Biochemist: The target is a bacterial dihydroorotate dehydrogenase: MIDRTAPQVQFIYKICSDELWQQACAEGQFTGAPIDLADGFIHFSTDGQMRETAAKHFAGQAGLKLLQIDASALQLKWEISRGGQLFPHLYDILPLSAVLQVWDLSLGKDGMHQFPDIS

The starting design is a 68-residue minibinder: PDIEPQLRFFKRILRRFGKGERSDRLMIENARRFLRNLRRRFPDDREFVRREEREILREVEEIIEENR

Predicted complex (target, then binder):
């Protein structure tokens, strides 16, 4: 059954620590950040959501990666969360084959994370 | 309550924390966080929450003993 309310997006994004990304590379799969394990699914953001995610949950933190993920490679559930918006959730382990690009998500001089141009 | 996907996901992850004292502590900490969220999401179904709590904690104990 196609969920007609789910957004049609090509890419979704995950912010995680350098350490968690290194662990995922060593294991060949991403099993989740602490919040993902606590909630029982992996949280993602769209390109329209990722800056607010960084500001609300990662403010001031260095040592972060931004992962671009092929949404079409996954069985996503789009569920209402922050601000009444739909967010993509994965109730499974994320295979690294679905990760398309990885950037360092550095803090700028203003203390805000500097996102790459992904348009 | 229909939380089978979250339970299935979390039980799979329990087996992937690895061996050792640090891994045991992380496993316990993450299990406690998951169960806290379960109680928050199902505040009116205490018997269900207690049953799942006992099952998850028993599995954590078994994994730790198996890794010894």
């Amino acid at each position: 059954m196609i969920d007609r309310t789910a957004p049609q997006v090509q890419f979704i994004y995950k912010i995680c620590s350098d350490e968690l990304w290194q662990q995922a590379c060593a294991e060949g799969q991403f099993t989740g950040a602490p919040i993902d394990l606590a909630d029982g699914f992996i949280h993602f953001s769209t390109d329209g959501q990722m800056r607010e995610t960084a500001a609300k949950h990662f403010a001031g933190q260095a040592g972060l990666k931004l992962l671009q993920i092929d949404a079409s490679a996954l069985q996503l559930k789009w569920e209402i969360s922050r601000g009444g918006q739909l967010f993509p959730h994965l109730y499974d382990i994320l295979p690294l084959s679905a990760v398309l690009q990885v950037w360092d998500l550095s803090l700028g001089k203003d203390g805000m994370h500097q996102f790459p141009d992904i348009s | 309550p229909d939380i089978e996907p979250q339970l299935r996901f979390f039980k799979r992850i329990l087996r992937r924390f690895g061996k050792g004292e640090r891994s045991d502590r992380l496993m316990i900490e993450n299990a406690r966080r998951f169960l806290r969220n379960l109680r928050r999401r199902f505040p009116d179904d205490r018997e269900f929450v207690r049953r799942e709590e006992r099952e998850i904690l028993r599995e954590v104990e078994e994994i730790i003993e198996e890794n010894r």

How does it sit?

Structural biologist: Mostly on helix 1. Binder Phe9 nestles among target Leu37, Gly40, Phe41, Ile42, Tyr91 and Asp92, while binder Phe10, Ile13 and Phe17 gather around that same leucine. Helix 2 meets target Leu37, Ala38 and Asp39. Structures and outcomes here are computed, not measured, with each mutation's effect inferred from a predicted interface. Each mutant is made from and compared with the best design so far, the template.

Biochemist: Binder Phe34, in helix 2, rests against target Ala38. Does Phe34Arg lose or gain affinity?

Structural biologist: It loses predicted affinity. The arginine finds no steady partner, binder Asn37 loses its hydrogen bonds, and binder Asn30 leaves target Leu37, though helix 1 picks up contacts. A flexible, charged side chain probably suits the alanine's methyl group less than a ring does.

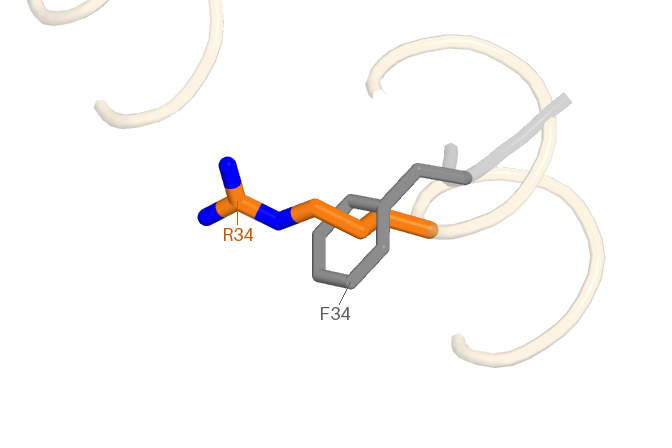
Phe34Arg, with the old binder laid onto the new pose, the old side chain gray and the new orange; target residues, blue in close-ups, are too distant to appear. These views use one predicted model apiece and draw its polar contacts as dashes; the text follows the consensus of the predictions, so the two can differ.

Biochemist: Binder Arg16 hydrogen-bonds to target Gln29, and binder Asn37 to target Asp39 and the Ala38 backbone. Is binding increased, decreased or unchanged by Arg16Trp/Asn37Met?

Structural biologist: Greatly decreased in the prediction, with no reliable placement of the binder. Both mutations replace polar partners with largely hydrophobic groups, which may explain it, but their effects can't be separated.

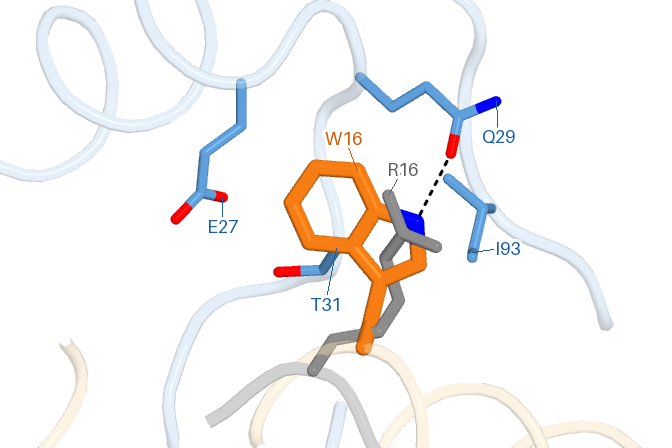
Arg16Trp, with target Glu27, Gln29, Thr31 and Ile93.

Biochemist: Binder Phe9 lies in the patch around target Phe41 and Tyr91. Is Phe9Tyr predicted to bind more strongly?

Structural biologist: Yes, it is predicted to, and it becomes the template. The ring keeps its neighbours and adds a hydrogen bond to the backbone of target Thr31. The site seems to accommodate a hydroxyl, which may help in this setting.

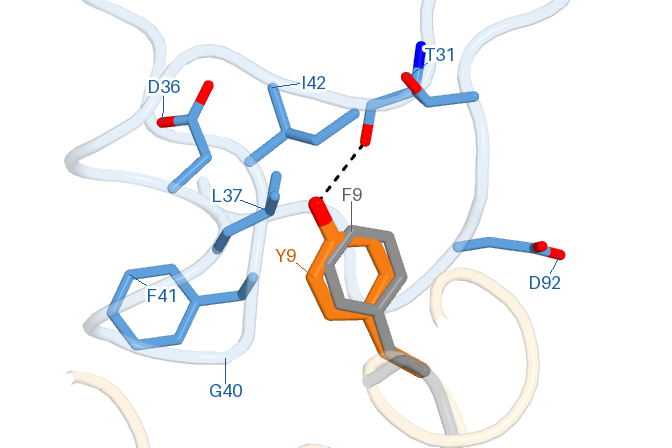
Phe9Tyr, with target Thr31, Asp36, Leu37, Gly40, Phe41, Ile42 and Asp92.

Biochemist: Binder Lys11, in helix 1, has no steady target contact. Does affinity rise or fall with Lys11Met?

Structural biologist: Predicted affinity rises, so Met11 is carried forward. It has no lasting contact either, and binder Phe34 loses one with target Gly40, so the contacts don't explain the gain.

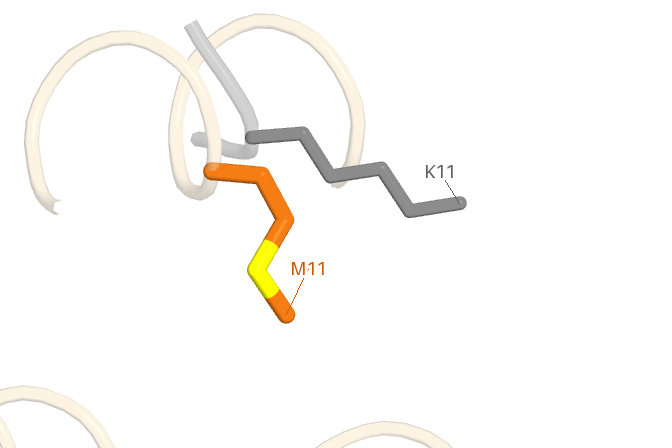
Lys11Met, with no target residue close enough to draw.

Biochemist: Binder Gly20 sits in the loop after helix 1, without a target partner. How would you classify Gly20Ala?

Structural biologist: Modelled binding is sharply decreased, and the binder's position becomes uncertain. Glycine allows backbone angles that alanine disfavors, and this turn may depend on them.

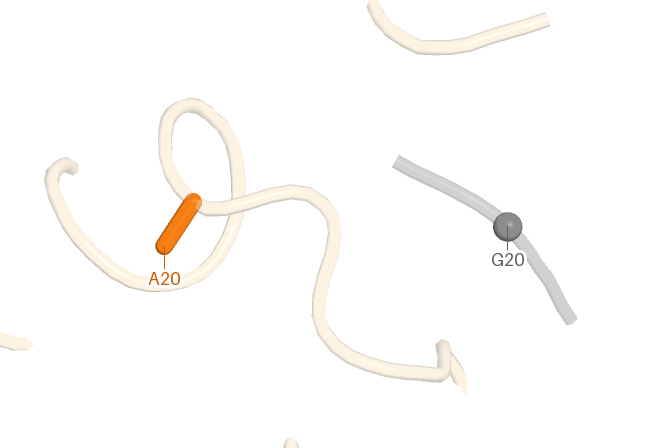
Gly20Ala, laid onto the earlier design's pose, with no target residue near enough to show.

Biochemist: Back to binder Asn37, which lies against target Ala38 and hydrogen-bonds to its backbone and to Asp39. Is Asn37Gly expected to bind more strongly?

Structural biologist: No, it is expected to bind more weakly. Glycine only grazes Ala38, and binder Arg41 loses its hydrogen bond to the Asp39 backbone. New packing elsewhere apparently doesn't make up for the missing amide, and glycine may also loosen helix 2.

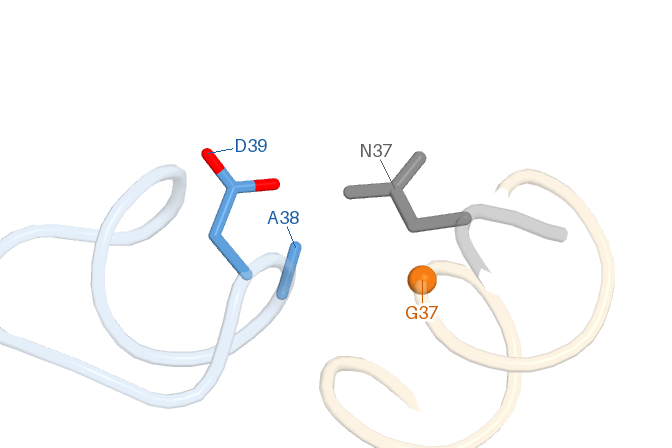
Asn37Gly, with target Ala38 and Asp39.

Biochemist: Besides that backbone bond, binder Arg41 in helix 2 forms a salt bridge with target Asp39. Does Arg41Lys lose or gain affinity?

Structural biologist: Neither, by prediction, so the template stays. Lysine keeps the charge but makes no steady contact, suggesting that the arginine's interactions contribute little.

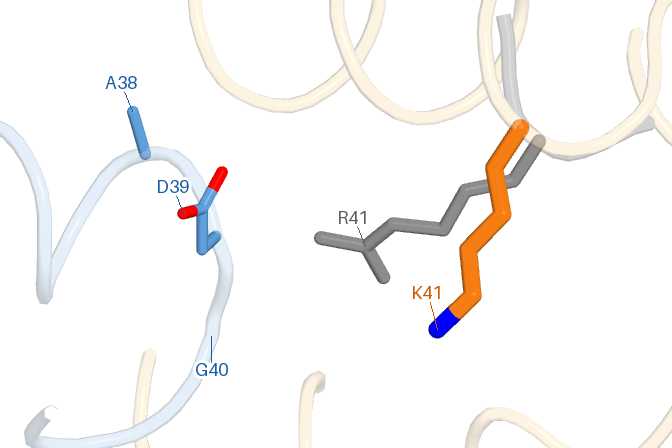
Arg41Lys, with target Ala38, Asp39 and Gly40.

Biochemist: Binder Gln6, in helix 1, touches target Gly40 and Tyr91, and binder Asn30, in helix 2, touches target Leu37. Classify the effect of Gln6Ile/Asn30Leu.

Structural biologist: Computed binding is greatly decreased, and no dependable pose emerges. Branched hydrophobic side chains may fit poorly where the amides sat, though either mutation could be responsible.

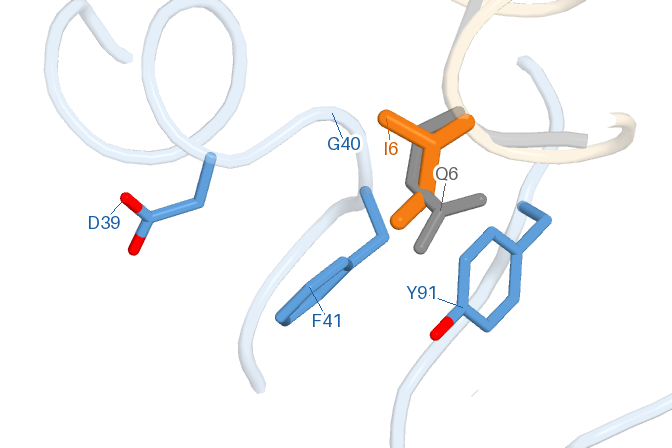
Gln6Ile, with target Asp39, Gly40, Phe41 and Tyr91.

Biochemist: In the current template, binder Arg16 in helix 1 forms a salt bridge with target Glu27 and leans on target Thr31. Is Arg16Val predicted to bind more strongly?

Structural biologist: No, the prediction is far weaker binding. Valine still meets Thr31, but the salt bridge is gone. Reaching this polar edge of the target probably takes a long side chain with a charged or hydrogen-bonding tip.

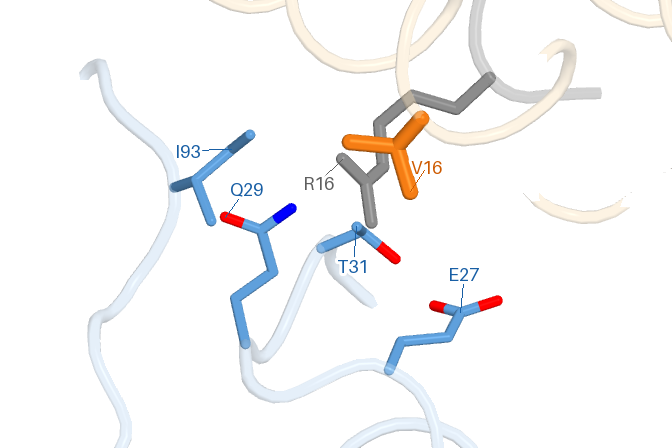
Arg16Val, with target Glu27, Gln29, Thr31 and Ile93.

Biochemist: On helix 2, binder Asn30 contacts target Leu37, while binder Arg33 just brushes target Pro34 and Ala38. Does Asn30Ala/Arg33Ala lose or gain affinity?

Structural biologist: It gains predicted affinity and becomes the template. Ala30 scarcely reaches Leu37, Ala33 skims Ala38, and binder Arg41 loses its backbone bond to target Asp39, so added contacts aren't the reason. Alanines may steady the helix or relieve crowding, and the credit belongs to the pair.

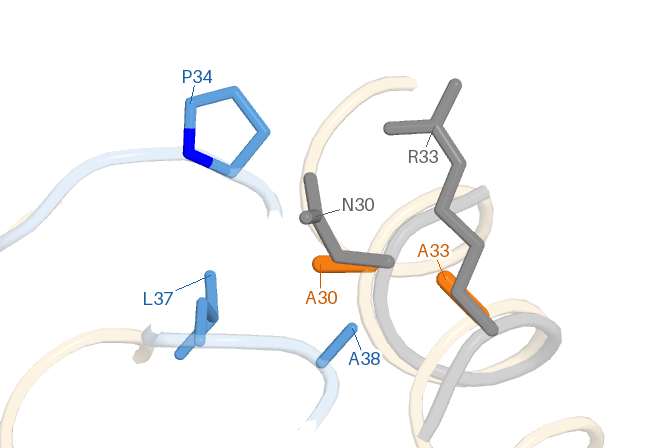
Asn30Ala/Arg33Ala, with target Pro34, Leu37 and Ala38.

Biochemist: Binder Leu7 in helix 1 and Met27 in helix 2 have no regular target partners. Is binding increased, decreased or unchanged with Leu7Val/Met27Ile?

Structural biologist: Greatly decreased, as modelled. Neither new residue engages the target, so the contacts offer no explanation. Both branch close to the backbone, which might disturb the helices or their packing.

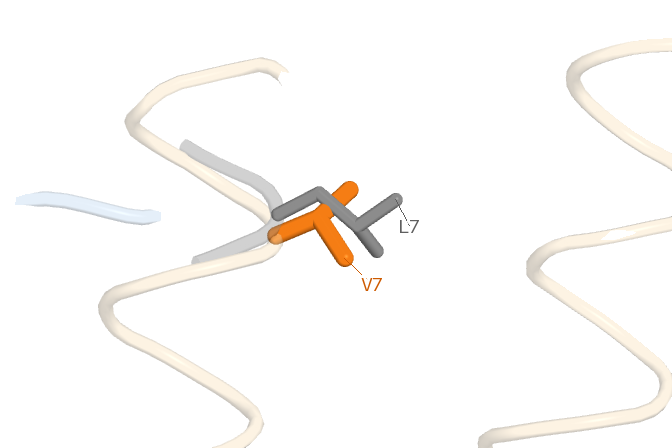
Leu7Val, with no target residue within drawing range.

Biochemist: Binder Gly20 still has no target partner in its loop. On this template, is Gly20Ala predicted to bind more strongly?

Structural biologist: No, predicted binding is weaker. The alanine lightly touches target Glu27, binder Arg22 gains a salt bridge to that glutamate and a hydrogen bond to target Gln23, and binder Phe34 meets target Gly40. The loop's apparent preference for glycine seems to outweigh those additions.

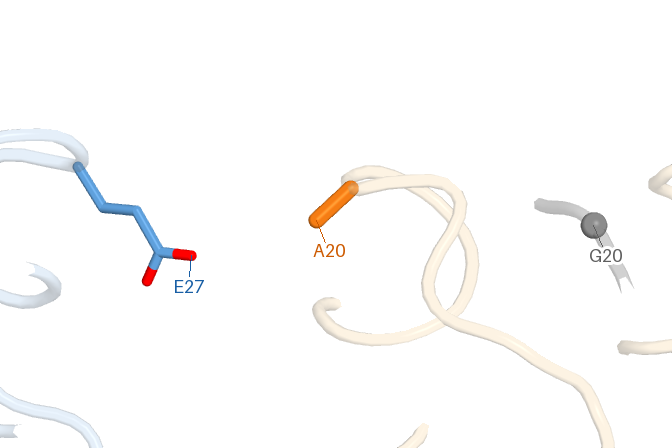
Gly20Ala, with the old binder laid onto the new pose and target Glu27 shown.

Biochemist: Binder Phe17, in helix 1, presses against target Leu37. Does Phe17Tyr lose or gain affinity?

Structural biologist: It loses affinity in the prediction. The tyrosine makes only glancing contact with Leu37. Its hydroxyl gains no target partner, and may draw the ring away from this hydrophobic spot.

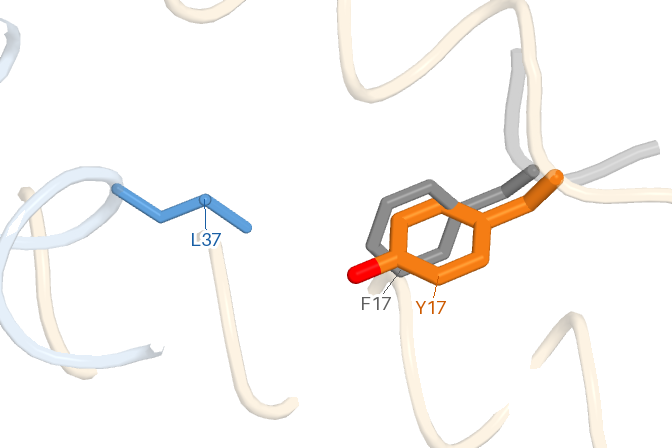
Phe17Tyr, with target Leu37.

Biochemist: Binder Gln6 lies against target Gly40 and Tyr91, while binder Asp44, in a loop, has no steady contact. How do you classify Gln6Lys/Asp44Glu?

Structural biologist: Predicted binding is much decreased. Yet Lys6 keeps both neighbours and adds a hydrogen bond to the target's Asp39 backbone, and binder Phe34 reaches Gly40. The contacts don't account for the loss. Partly burying a charge could be costly, but Glu44 can't be ruled out.

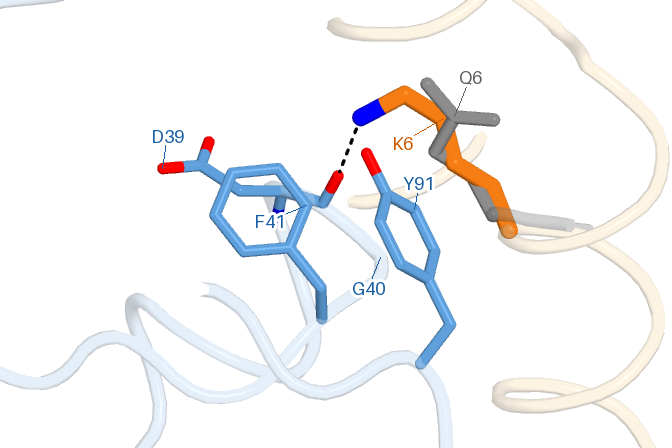
Gln6Lys, with target Asp39, Gly40, Phe41 and Tyr91.

Biochemist: Binder Tyr9 fills its patch and hydrogen-bonds to the target's Thr31 backbone. Is the reversion Tyr9Phe predicted to bind more strongly?

Structural biologist: No, predicted binding is comparable, and Tyr9 stays. Phenylalanine gives up that bond and the contact with target Leu37 but keeps the rest. The hydroxyl's earlier benefit therefore seems to depend on the surrounding sequence.

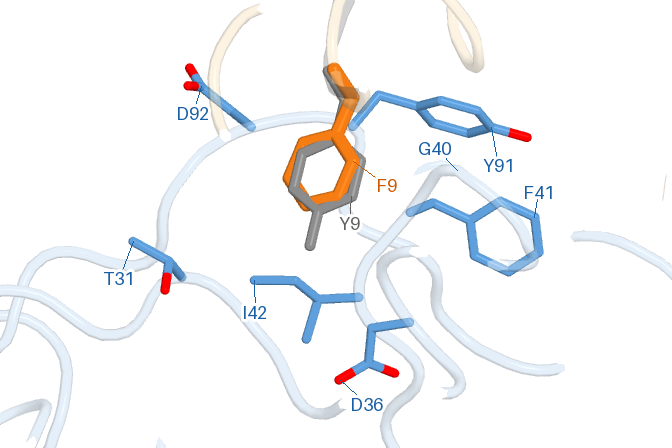
Tyr9Phe, with target Thr31, Asp36, Gly40, Phe41, Ile42, Tyr91 and Asp92.

Biochemist: Binder Ala33 only skims target Ala38. Does affinity rise or fall with Ala33Phe?

Structural biologist: Computed affinity falls steeply, and the binder can't be placed with confidence. A rigid ring may crowd the target where alanine fits and the earlier arginine could bend away.

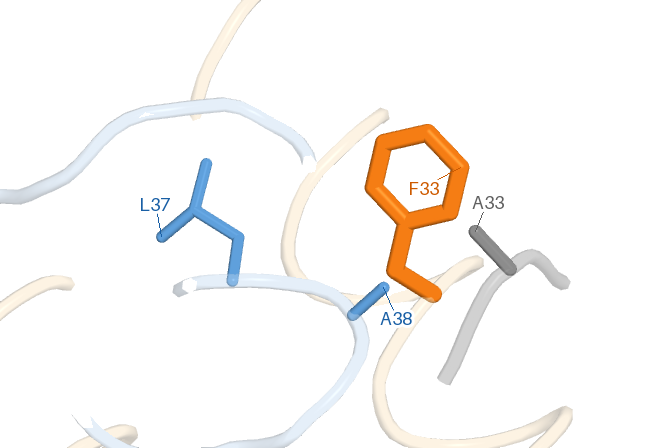
Ala33Phe, with target Leu37 and Ala38.

Biochemist: The ring of binder Tyr9 contacts target Leu37, Phe41, Ile42 and Tyr91, among others. Classify the effect of Tyr9Gln.

Structural biologist: Expected binding is greatly decreased, with no trustworthy pose. Glutamine can form hydrogen bonds but lacks the broad aromatic face shared by tyrosine and phenylalanine, which is probably what this patch needs.

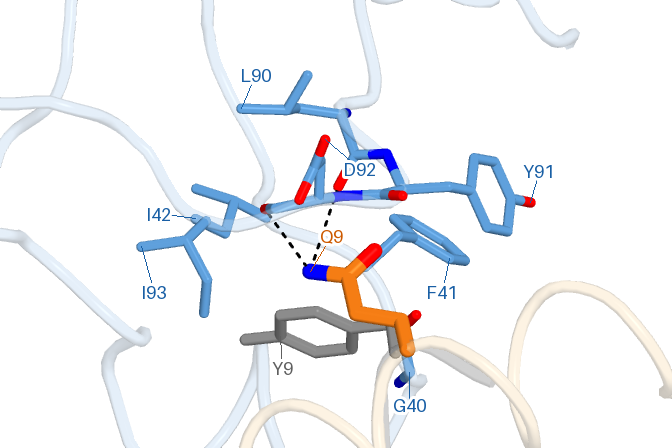
Tyr9Gln, with target Gly40, Phe41, Ile42, Leu90, Tyr91, Asp92 and Ile93.

Biochemist: With binder Tyr9 in that patch and binder Phe34 on target Ala38, is Tyr9Arg/Phe34Asp predicted to bind more strongly?

Structural biologist: No, it is predicted to bind far more weakly, and its placement is unresolved. Both mutations put charges where rings met largely nonpolar surface. That fits the earlier losses at these positions, although their shares here are unknown.

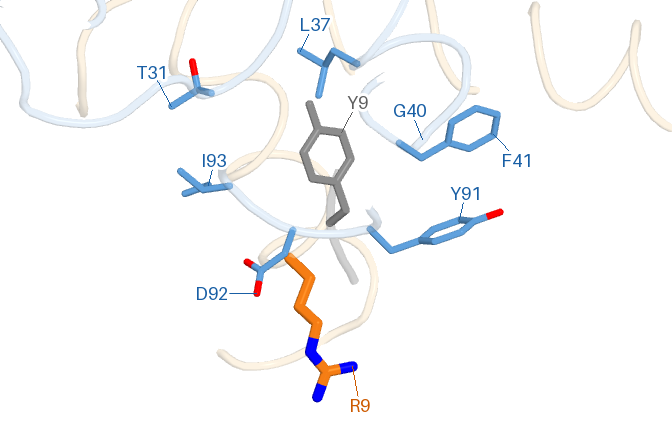
Tyr9Arg, laid onto the earlier design's pose, with target Thr31, Leu37, Gly40, Phe41, Tyr91, Asp92 and Ile93.

Biochemist: Which design comes out best overall?

Structural biologist: The one carrying Phe9Tyr/Lys11Met/Asn30Ala/Arg33Ala, which has a confidently modelled interface and is predicted to bind far better than the start: PDIEPQLRYFMRILRRFGKGERSDRLMIEAARAFLRNLRRRFPDDREFVRREEREILREVEEIIEENR

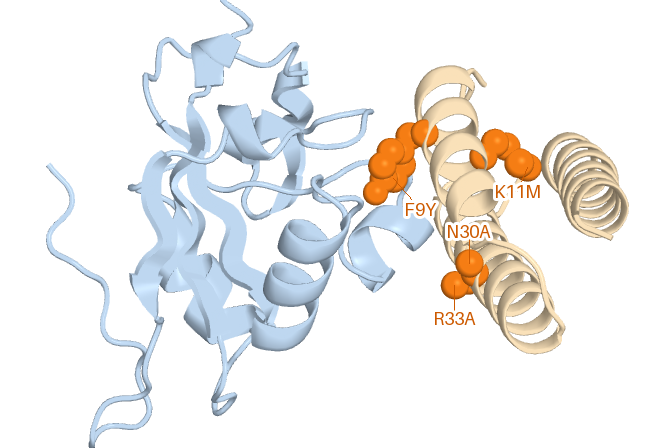
The final complex, with the target pale blue, the binder pale orange and side chains that differ from the start as orange spheres.

Biochemist: So what does this target want from a binder?

Structural biologist: The predictions favor an aromatic ring at binder position 9, tyrosine or phenylalanine, against target Phe41, Ile42 and Tyr91. They favor hydrophobic cover for target Leu37, supplied by binder Phe10, Ile13 and Phe17, and binder Phe34 on target Ala38. Around that core, they favor binder Arg16 reaching target Glu27 or Gln29, and binder Asn37 hydrogen-bonding to target Ala38 and Asp39. Binder Pro5 on target Tyr91 and the salt bridge from binder Arg12 to target Asp92 persist, though untested, as are positions 10 and 13.

Elsewhere in the binder, they favor Met11, Gly20 in the loop, and alanines together at 30 and 33. Gln6 looks worth keeping, though it changes only in double mutants. They disfavor swapping the rings at 9 or 34 for flexible polar or charged groups, adding a hydroxyl at 17, shortening 16 or 37, and putting a bulky ring at 33.